# Mutations in a nanobody designed against a protein-tyrosine-phosphatase

The target was a protein-tyrosine-phosphatase from a candidate division Zixibacteria bacterium.

Target sequence: MAEDQNNLFRVLFVCTGNTCRSPMAHGILRKMAAEEGLDFMDVESAGIGTYNGYPPSGYAVQTALRDDVDISDVHSTQLTPELMKEADIVIAMAKNHYDRMRSLYPENFHKVYMLKAFPDQNGDDSLSVADPIGLDAKFYERTYAEIKWELERIWPDIKKRYQNKLGKQI

Starting nanobody, numbered sequentially along the chain: QVQLVESGGGLVRPGGSLRLSCAASGSIAPFNIMGWYRQAPGKQRELVARISSRGNTQYADSVKGRFTISRDNAKNAVYLQMNSLKPEDTAVYYCNAYTKGGNKPNYWGQGTQVTVSS

The predicted pose of the binder on its target:
Amino acid sequence: MAEDQNNLFRVLFVCTGNTCRSPMAHGILRKMAAEEGLDFMDVESAGIGTYNGYPPSGYAVQTALRDDVDISDVHSTQLTPELMKEADIVIAMAKNHYDRMRSLYPENFHKVYMLKAFPDQNGDDSLSVADPIGLDAKFYERTYAEIKWELERIWPDIKKRYQNKLGKQI
Amino acid sequence: QVQLVESGGGLVRPGGSLRLSCAASGSIAPFNIMGWYRQAPGKQRELVARISSRGNTQYADSVKGRFTISRDNAKNAVYLQMNSLKPEDTAVYYCNAYTKGGNKPNYWGQGTQVTVSS
């Protein structure tokens, strides 16, 4: 079945509210893809405990903007079976997101990873990105830097998977 | 209501050229991705070429070096210059346009026949 008719490579970041951690990851990877001209990569983010339409937290927006990453357009999205099915890679920001997706979406769990474990499928809590919600701007800066470092670490593998998918469908 | 209107198909001899055009009406902003697919009788529809709003392209191996995709963002239009045409290029060519993101519509044109005879 041709369920992904757009033939894009899709990366989905998941946290709880989709207002702090996953929007920052979303923006960083989107910028990395744009800088290398990988315009057939589609970056999305969602939350396991949110409603559609909330803006990102102010500290997340401010922190990302200092790195020339604009996340102001990233509004919260509930995680759905459709998003899980359409994604090529799903990246959980923390263990609780990873475990929740294992429970709720077993058919798609084979493509779920924790950010700090990727490319290994490992649910160790020591590999969680801490939740900055309710903390000061400096905590957001440290969280952002951690996310960016991890995304840069995994970027070569992400690019390889992008090329493998798009090369096979042409 | 978005509509894709194709033109430029036809009959041509091997080695010849055609230029396909497709314009989108009813859209306020440029699509993230526009492109061309083709379907020959008895075969699955395949990507020929696509282009992002930023100008980045992807081509099928079978057309690389012979076909050139371009777009005009202000007109929301996409073009396919097809040179050195071969009988294997005979197909219905479909214009395609979409925005990135889940649940976004994927628009298709009616298709235009390209026939490379002999």
């Amino acid at each position: 079945m041709a369920e992904d008719q757009n033939n894009l490579f899709r990366v989905l970041f998941v946290c709880t509210g989709n207002t702090c951690r996953s929007p920052m990851a979303h923006g960083i990877l989107r910028k990395m893809a744009a800088e290398e001209g990988l315009d057939f990569m589609d970056v999305e983010s969602a939350g396991i405990g949110t409603y559609n339409g909330y803006p990102p937290s102010g500290y997340a927006v401010q922190t990302a903007l200092r790195d020339d990453v604009d996340i102001s357009d990233v509004h919260s999205t509930q995680l759905t079976p459709e998003l899980m099915k359409e994604a090529d890679i799903v990246i959980a920001m923390a263990k609780n997101h990873y475990d929740r997706m294992r429970s709720l979406y077993p058919e798609n769990f084979h493509k779920v990873y924790m950010l700090k474990a990727f490319p290994d499928q490992n649910g160790d809590d020591s590999l969680s990105v801490a939740d900055p919600i309710g903390l000061d701007a400096k905590f957001y800066e440290r969280t952002y830097a951690e996310i960016k470092w991890e995304l840069e670490r995994i970027w070569p593998d992400i690019k390889k998977r992008y090329q493998n998918k798009l090369g096979k469908q042409i | 209501q978005v509509q894709l209107v194709e033109s430029g198909g036809g009959l041509v001899r091997p080695g010849g050229s055609l230029r396909l055009s497709c314009a989108a009406s009813g859209s306020i902003a440029p699509f993230n991705i526009m492109g061309w697919y083709r379907q020959a009788p008895g075969k699955q529809r395949e990507l020929v070429a696509r282009i992002s709003s930023r100008g980045n392209t992807q081509y099928a191996d079978s057309v690389k070096g012979r076909f050139t995709i371009s777009r005009d963002n202000a007109k929301n239009a996409v073009y396919l210059q097809m040179n050195s045409l071969k009988p294997e290029d005979t197909a219905v060519y479909y214009c395609n346009a979409y925005t990135k993101g889940g649940n976004k519509p994927n628009y298709w044109g009616q298709g235009t026949q390209v026939t490379v005879s002999s």

Every structure and binding outcome described here came from computation rather than from experiment.

(1) Once I33A+N56R was introduced, the nanobody became a far weaker predicted binder than the starting design, which remained the running best. Binder I33, in CDR1, had rested against target F40, while binder N56, in CDR2, had touched target G37 and hydrogen-bonded to D39. The mutant could not be placed reliably on the target. Alanine may have left F40 less covered and arginine may have been too long, but the two effects were not separated.

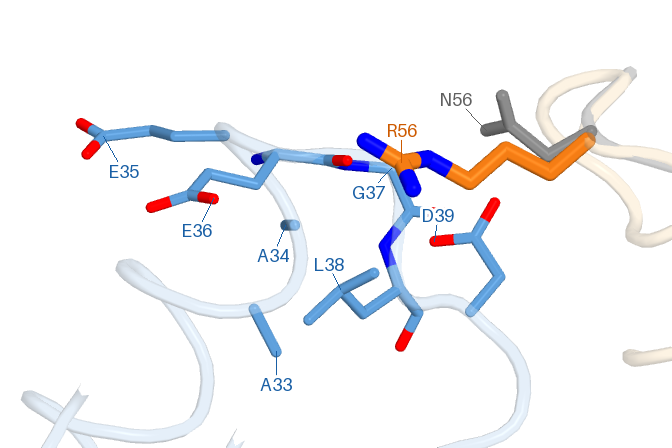
N56R laid onto the earlier design's pose near target G37 and D39, with the old side chain in gray, the new one in orange and target residues in blue. Throughout, dashed lines are the polar contacts of just the one model drawn; the discussion ignores those that don't recur across predictions.

(2) Against the running best, the S52E+N56L mutant lost heavily on predicted affinity. Both original CDR2 residues had hydrogen-bonded to target D39, and no dependable binding mode emerged after their replacement. Glutamate would bring a negative charge beside that aspartate, and a leucine side chain cannot form hydrogen bonds. Either mutation could have contributed.

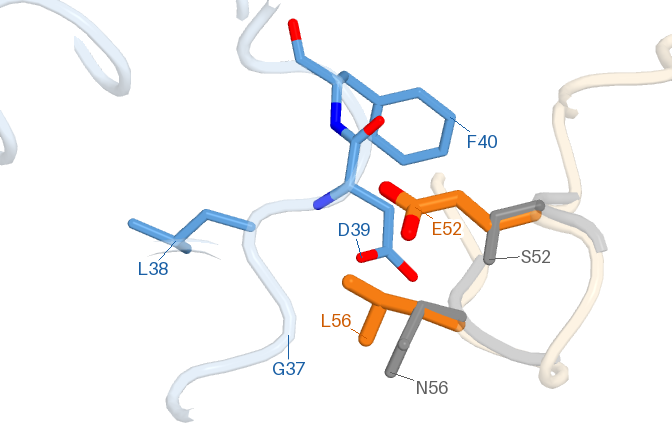
S52E+N56L laid onto the earlier design's pose, with target G37, L38, D39 and F40.

(3) For the R54W mutant, computed binding was far weaker than that of the running best. Binder R54, in CDR2, had formed a salt bridge with target D39 and a hydrogen bond to the backbone of target A34. With tryptophan, the position of the nanobody became uncertain. Besides giving up the charge, the mutation added a large, rigid ring that may have been hard to accommodate.

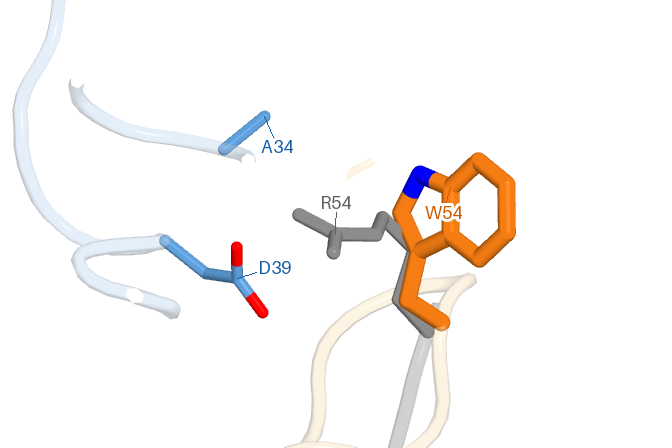
R54W beside target A34 and D39.

(4) Carrying I51K, the binder formed a modelled interaction with the target that was far weaker than that of the running best. Binder I51, in CDR2, had only grazed target F40, so direct contacts did not explain why the mutant lacked a reliable pose. This side chain usually points into the nanobody core, where a charge could disturb the support for CDR2.

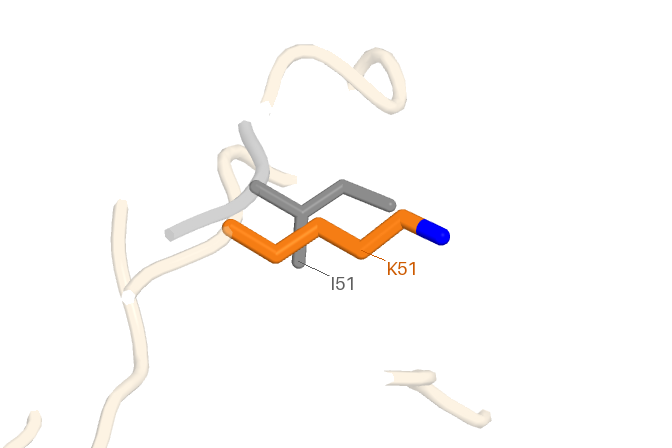
I51K, with no target residue close enough to be drawn.

(5) With S52T+N56Q introduced, the nanobody was predicted to bind more weakly. Binder T52 kept the hydrogen bond to target D39, Q56 hydrogen-bonded to the backbone of target G37 and D39, and both new residues reached target F40. These apparently favorable contacts did not account for the loss, although the two larger side chains may have fitted with some strain.

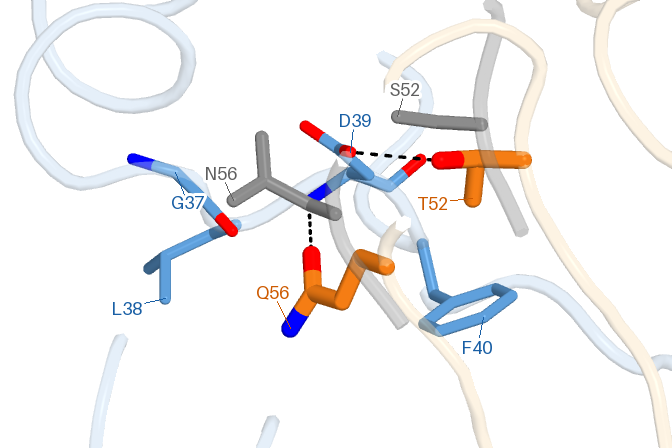
S52T+N56Q with target G37, L38, D39 and F40.

(6) Compared with the running best, the Q58E mutant fell far behind on predicted affinity. Binder Q58, in CDR2, had lain against target F40 and I170, and the mutant gave no trustworthy complex. Glutamate has nearly the shape of glutamine, so charge was the likely cause. A carboxylate is costly to bury against hydrophobic side chains, particularly on a surface that also carries the acidic D39.

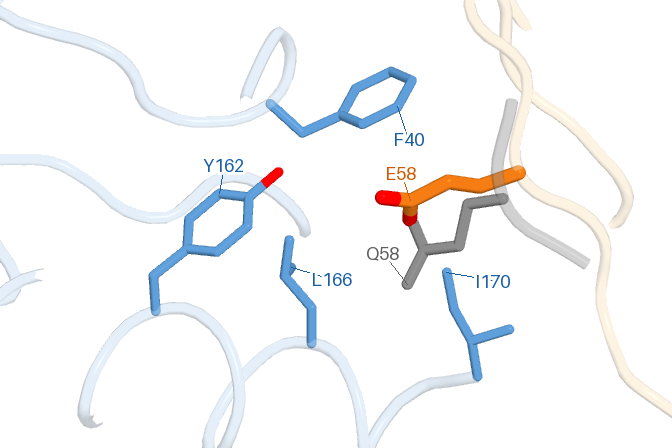
Q58E among target F40, Y162, L166 and I170.

(7) When the K100N mutant was assessed, its modelled binding was much weaker than that of the running best. Binder K100, in CDR3, had hydrogen-bonded to the backbone of target D39 and M41. No well-defined pose was found with asparagine, which was probably too short to reach the same carbonyls and lacked a positive charge to complement this acidic stretch.

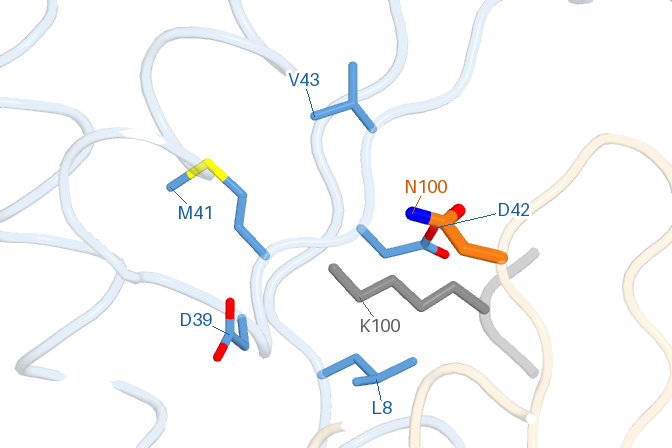
K100N with target L8, D39, M41, D42 and V43.

(8) With N56W, the binder made a far weaker predicted interaction than the running best did. The small CDR2 asparagine had fitted against target G37 and D39 and hydrogen-bonded to the latter, whereas the mutant had no clear placement. Because position 56 changed alone here, the result suggested that a bulky aromatic ring was a poor match for this target loop.

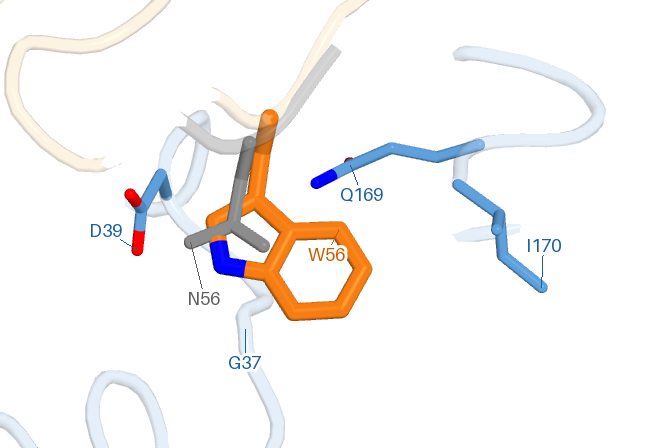
N56W near target G37, D39, Q169 and I170.

(9) Once G101S was introduced, the nanobody became a weaker binder in the prediction. The backbone of binder G101, in CDR3, had hydrogen-bonded to target D42, but serine made no lasting contact. Neighboring K100 also lost its bonds to the backbone of target D39 and M41, and a new contact between binder Y37 and target Q5 did not compensate. The loop may have depended on a conformation that glycine adopts most easily.

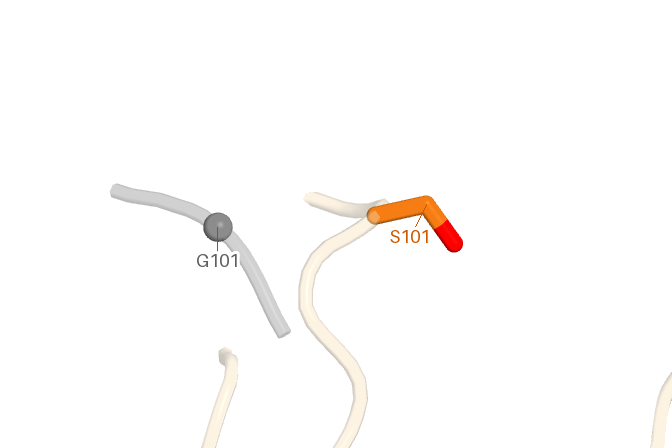
G101S, with the old binder laid onto the new pose and no target residue near enough to be drawn.

(10) Against the running best, the I51Y mutant lost by a wide margin on computed affinity. The original isoleucine had made only marginal contact with target F40, and the mutant could not be positioned with confidence. As with lysine, lost contacts offered little explanation. That both a charged and a large aromatic replacement fared badly was consistent with a structural role for binder I51.

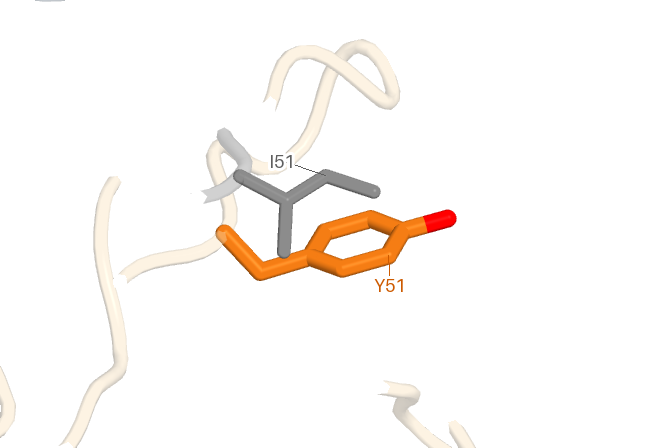
I51Y, with no target residue within drawing distance.

(11) The S52K mutant showed predicted binding far weaker than that of the running best. Binder S52 had sat against target D39 and hydrogen-bonded to it, and lysine left the complex poorly defined. A positive charge might seem a natural partner for aspartate, but a site within reach of serine probably had too little room for so long a side chain.

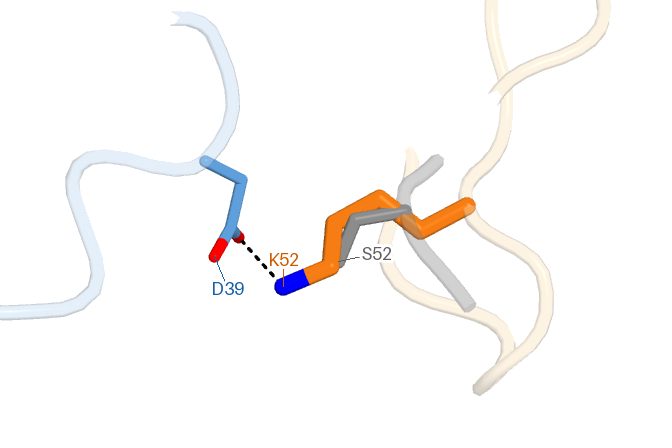
S52K beside target D39.

(12) Carrying Y98G, the binder formed an interaction that was computed to be weaker than that of the running best. The ring of binder Y98, in CDR3, had lain across target N6 and L8, whereas glycine made no persistent contact. Removing the side chain presumably uncovered this patch near the N-terminus of the target and may also have loosened the loop.

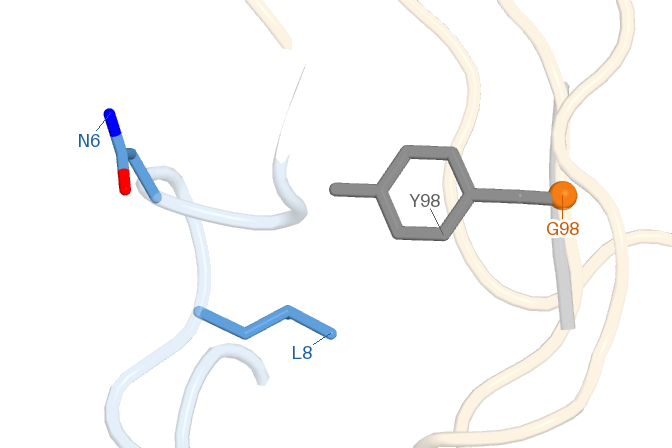
Y98G with target N6 and L8.

(13) Once P105A was introduced, the nanobody became a tighter predicted binder, and this mutant became the running best. Neither proline nor alanine at this CDR3 position made steady contact with the target. New hydrogen bonds appeared elsewhere, from binder Y98 to target R10 and D42 and from binder N56 to the backbone of target G37. Releasing the backbone constraint of proline may have let the nanobody settle into a better fit.

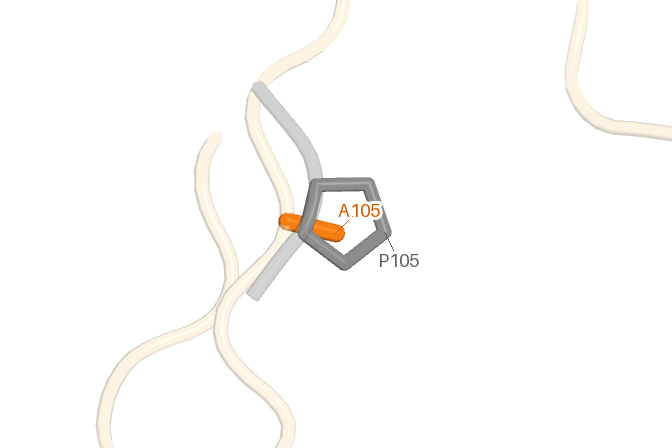
P105A, with the old binder laid onto the new pose and no target residue close enough to appear.

(14) Against the running best, which now carried P105A, the S52A mutant lost on predicted affinity. Alanine still touched target D39 but could not hydrogen-bond to it, and a contact gained between binder Q58 and target I170 did not make up the difference. Since the mutation removed only a hydroxyl group, it pointed to the value of the bond between serine and aspartate.

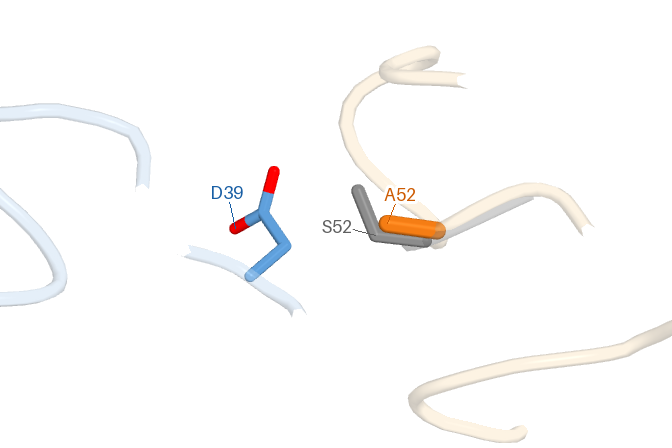
S52A beside target D39.

(15) For the G101A+N106E mutant, modelled binding was far weaker than that of the running best. In CDR3, A101 lost the backbone hydrogen bond to target D42, while position 106 exchanged its bond to target N6 for contact with Q5 and placed a negative charge near target D4. Binder K100 gained a salt bridge with target D42 but lost its bond to the D39 backbone, and binder Y98 lost its bond to target R10. Loop distortion and charge repulsion were both plausible, and their shares could not be assigned.

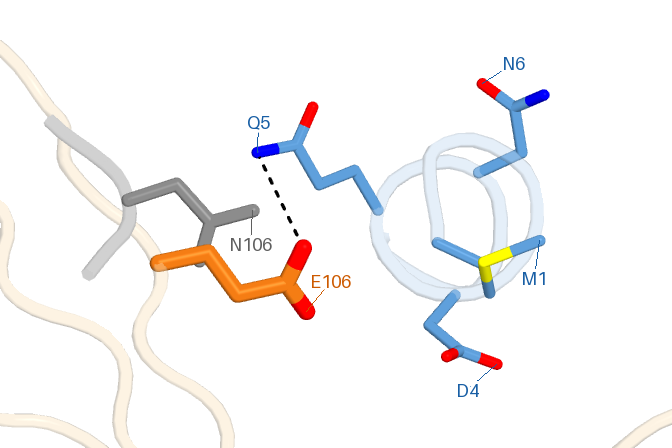
N106E near target M1, D4, Q5 and N6.

(16) Carrying R54A+N56I, the binder formed a stronger predicted interaction than the running best did, and both mutations were kept alongside P105A. Binder A54 only brushed target D39, giving up the salt bridge to it and the hydrogen bond to the target A34 backbone. Binder I56 lay against D39 without the bonds that asparagine had made to it and to the target G37 backbone. The contacts therefore did not explain the gain, and neither mutation was tested alone. One possibility was that the lost polar bonds had scarcely repaid the cost of stripping water from those side chains.

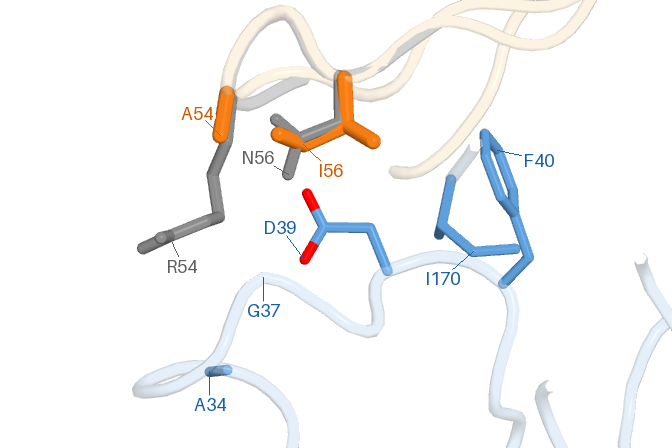
R54A+N56I with target A34, G37, D39, F40 and I170.

(17) With G102N introduced, the nanobody was predicted to bind more tightly, and the mutation joined the running best. Binder G102, in CDR3, had made only glancing contact with target H26. Asparagine hydrogen-bonded to the side chain of target S45 and to the backbone of S45 and H75. Its amide, which can both donate and accept hydrogen bonds, appeared to anchor the loop on a polar patch that glycine had left unused.

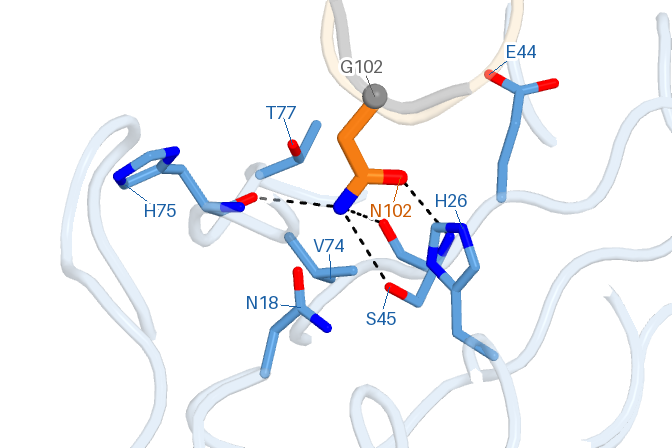
G102N among target H26, E44, S45, H75 and neighboring residues.

(18) Against the running best, the I56L mutant lost on computed affinity. In the running best, binder I56 touched target G37, D39 and F40, whereas leucine retained only the contact with D39. The two side chains have the same size and similar hydrophobicity, so shape was the likely difference, with isoleucine's branch near the backbone fitting the target loop more closely.

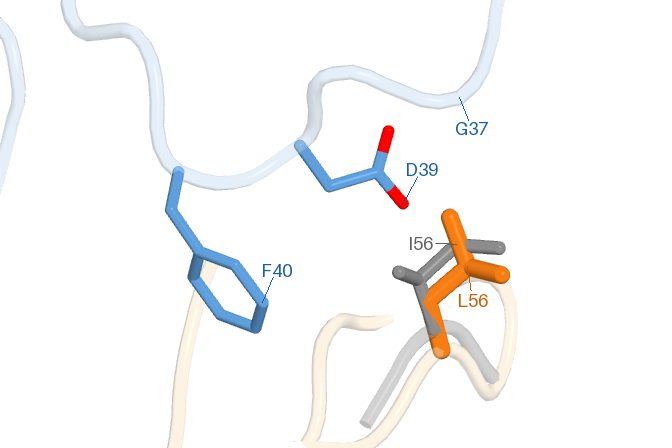
I56L with target G37, D39 and F40.

The best design overall was mutant 17, which carried R54A+N56I+G102N+P105A. It was predicted to bind far better than the starting design, and its interface was modelled with confidence.

Final sequence: QVQLVESGGGLVRPGGSLRLSCAASGSIAPFNIMGWYRQAPGKQRELVARISSAGITQYADSVKGRFTISRDNAKNAVYLQMNSLKPEDTAVYYCNAYTKGNNKANYWGQGTQVTVSS

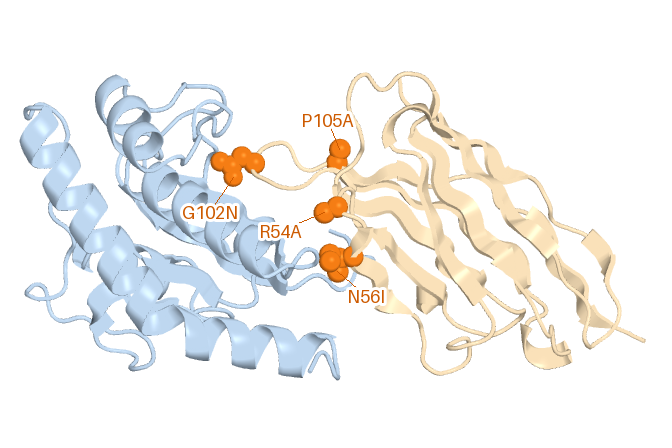
The whole final complex, with the target in pale blue, the binder in pale orange and the side chains that differ from the start as orange spheres.

Around target G37, D39 and F40, the predictions favored a compact, closely fitting binder surface. This meant a small hydroxyl side chain at binder position 52 to bond with D39, isoleucine rather than leucine at 56, accompanied by alanine at 54, and an uncharged glutamine at 58. Binder I33 and R50 also covered target F40, although neither was tested alone, and binder I51 was best left unchanged.

In CDR3, the predictions favored tyrosine at 98 against target N6, L8, R10 and D42, a long, positive lysine at 100 reaching the backbone of target D39 and M41, and glycine at 101. They also favored an amide at 102 for target S45 and H75, and alanine over proline at 105. In the final model, binder K104 formed salt bridges with target E44 and E86, and binder N96 and N106 hydrogen-bonded to target N6.

The predictions disfavored tryptophan at binder position 54 or 56, long side chains at 52, added side chains at 101 and shortened ones at 98 or 100. Every mutant that introduced glutamate toward this acidic surface was predicted to bind far worse, although only Q58E isolated that change.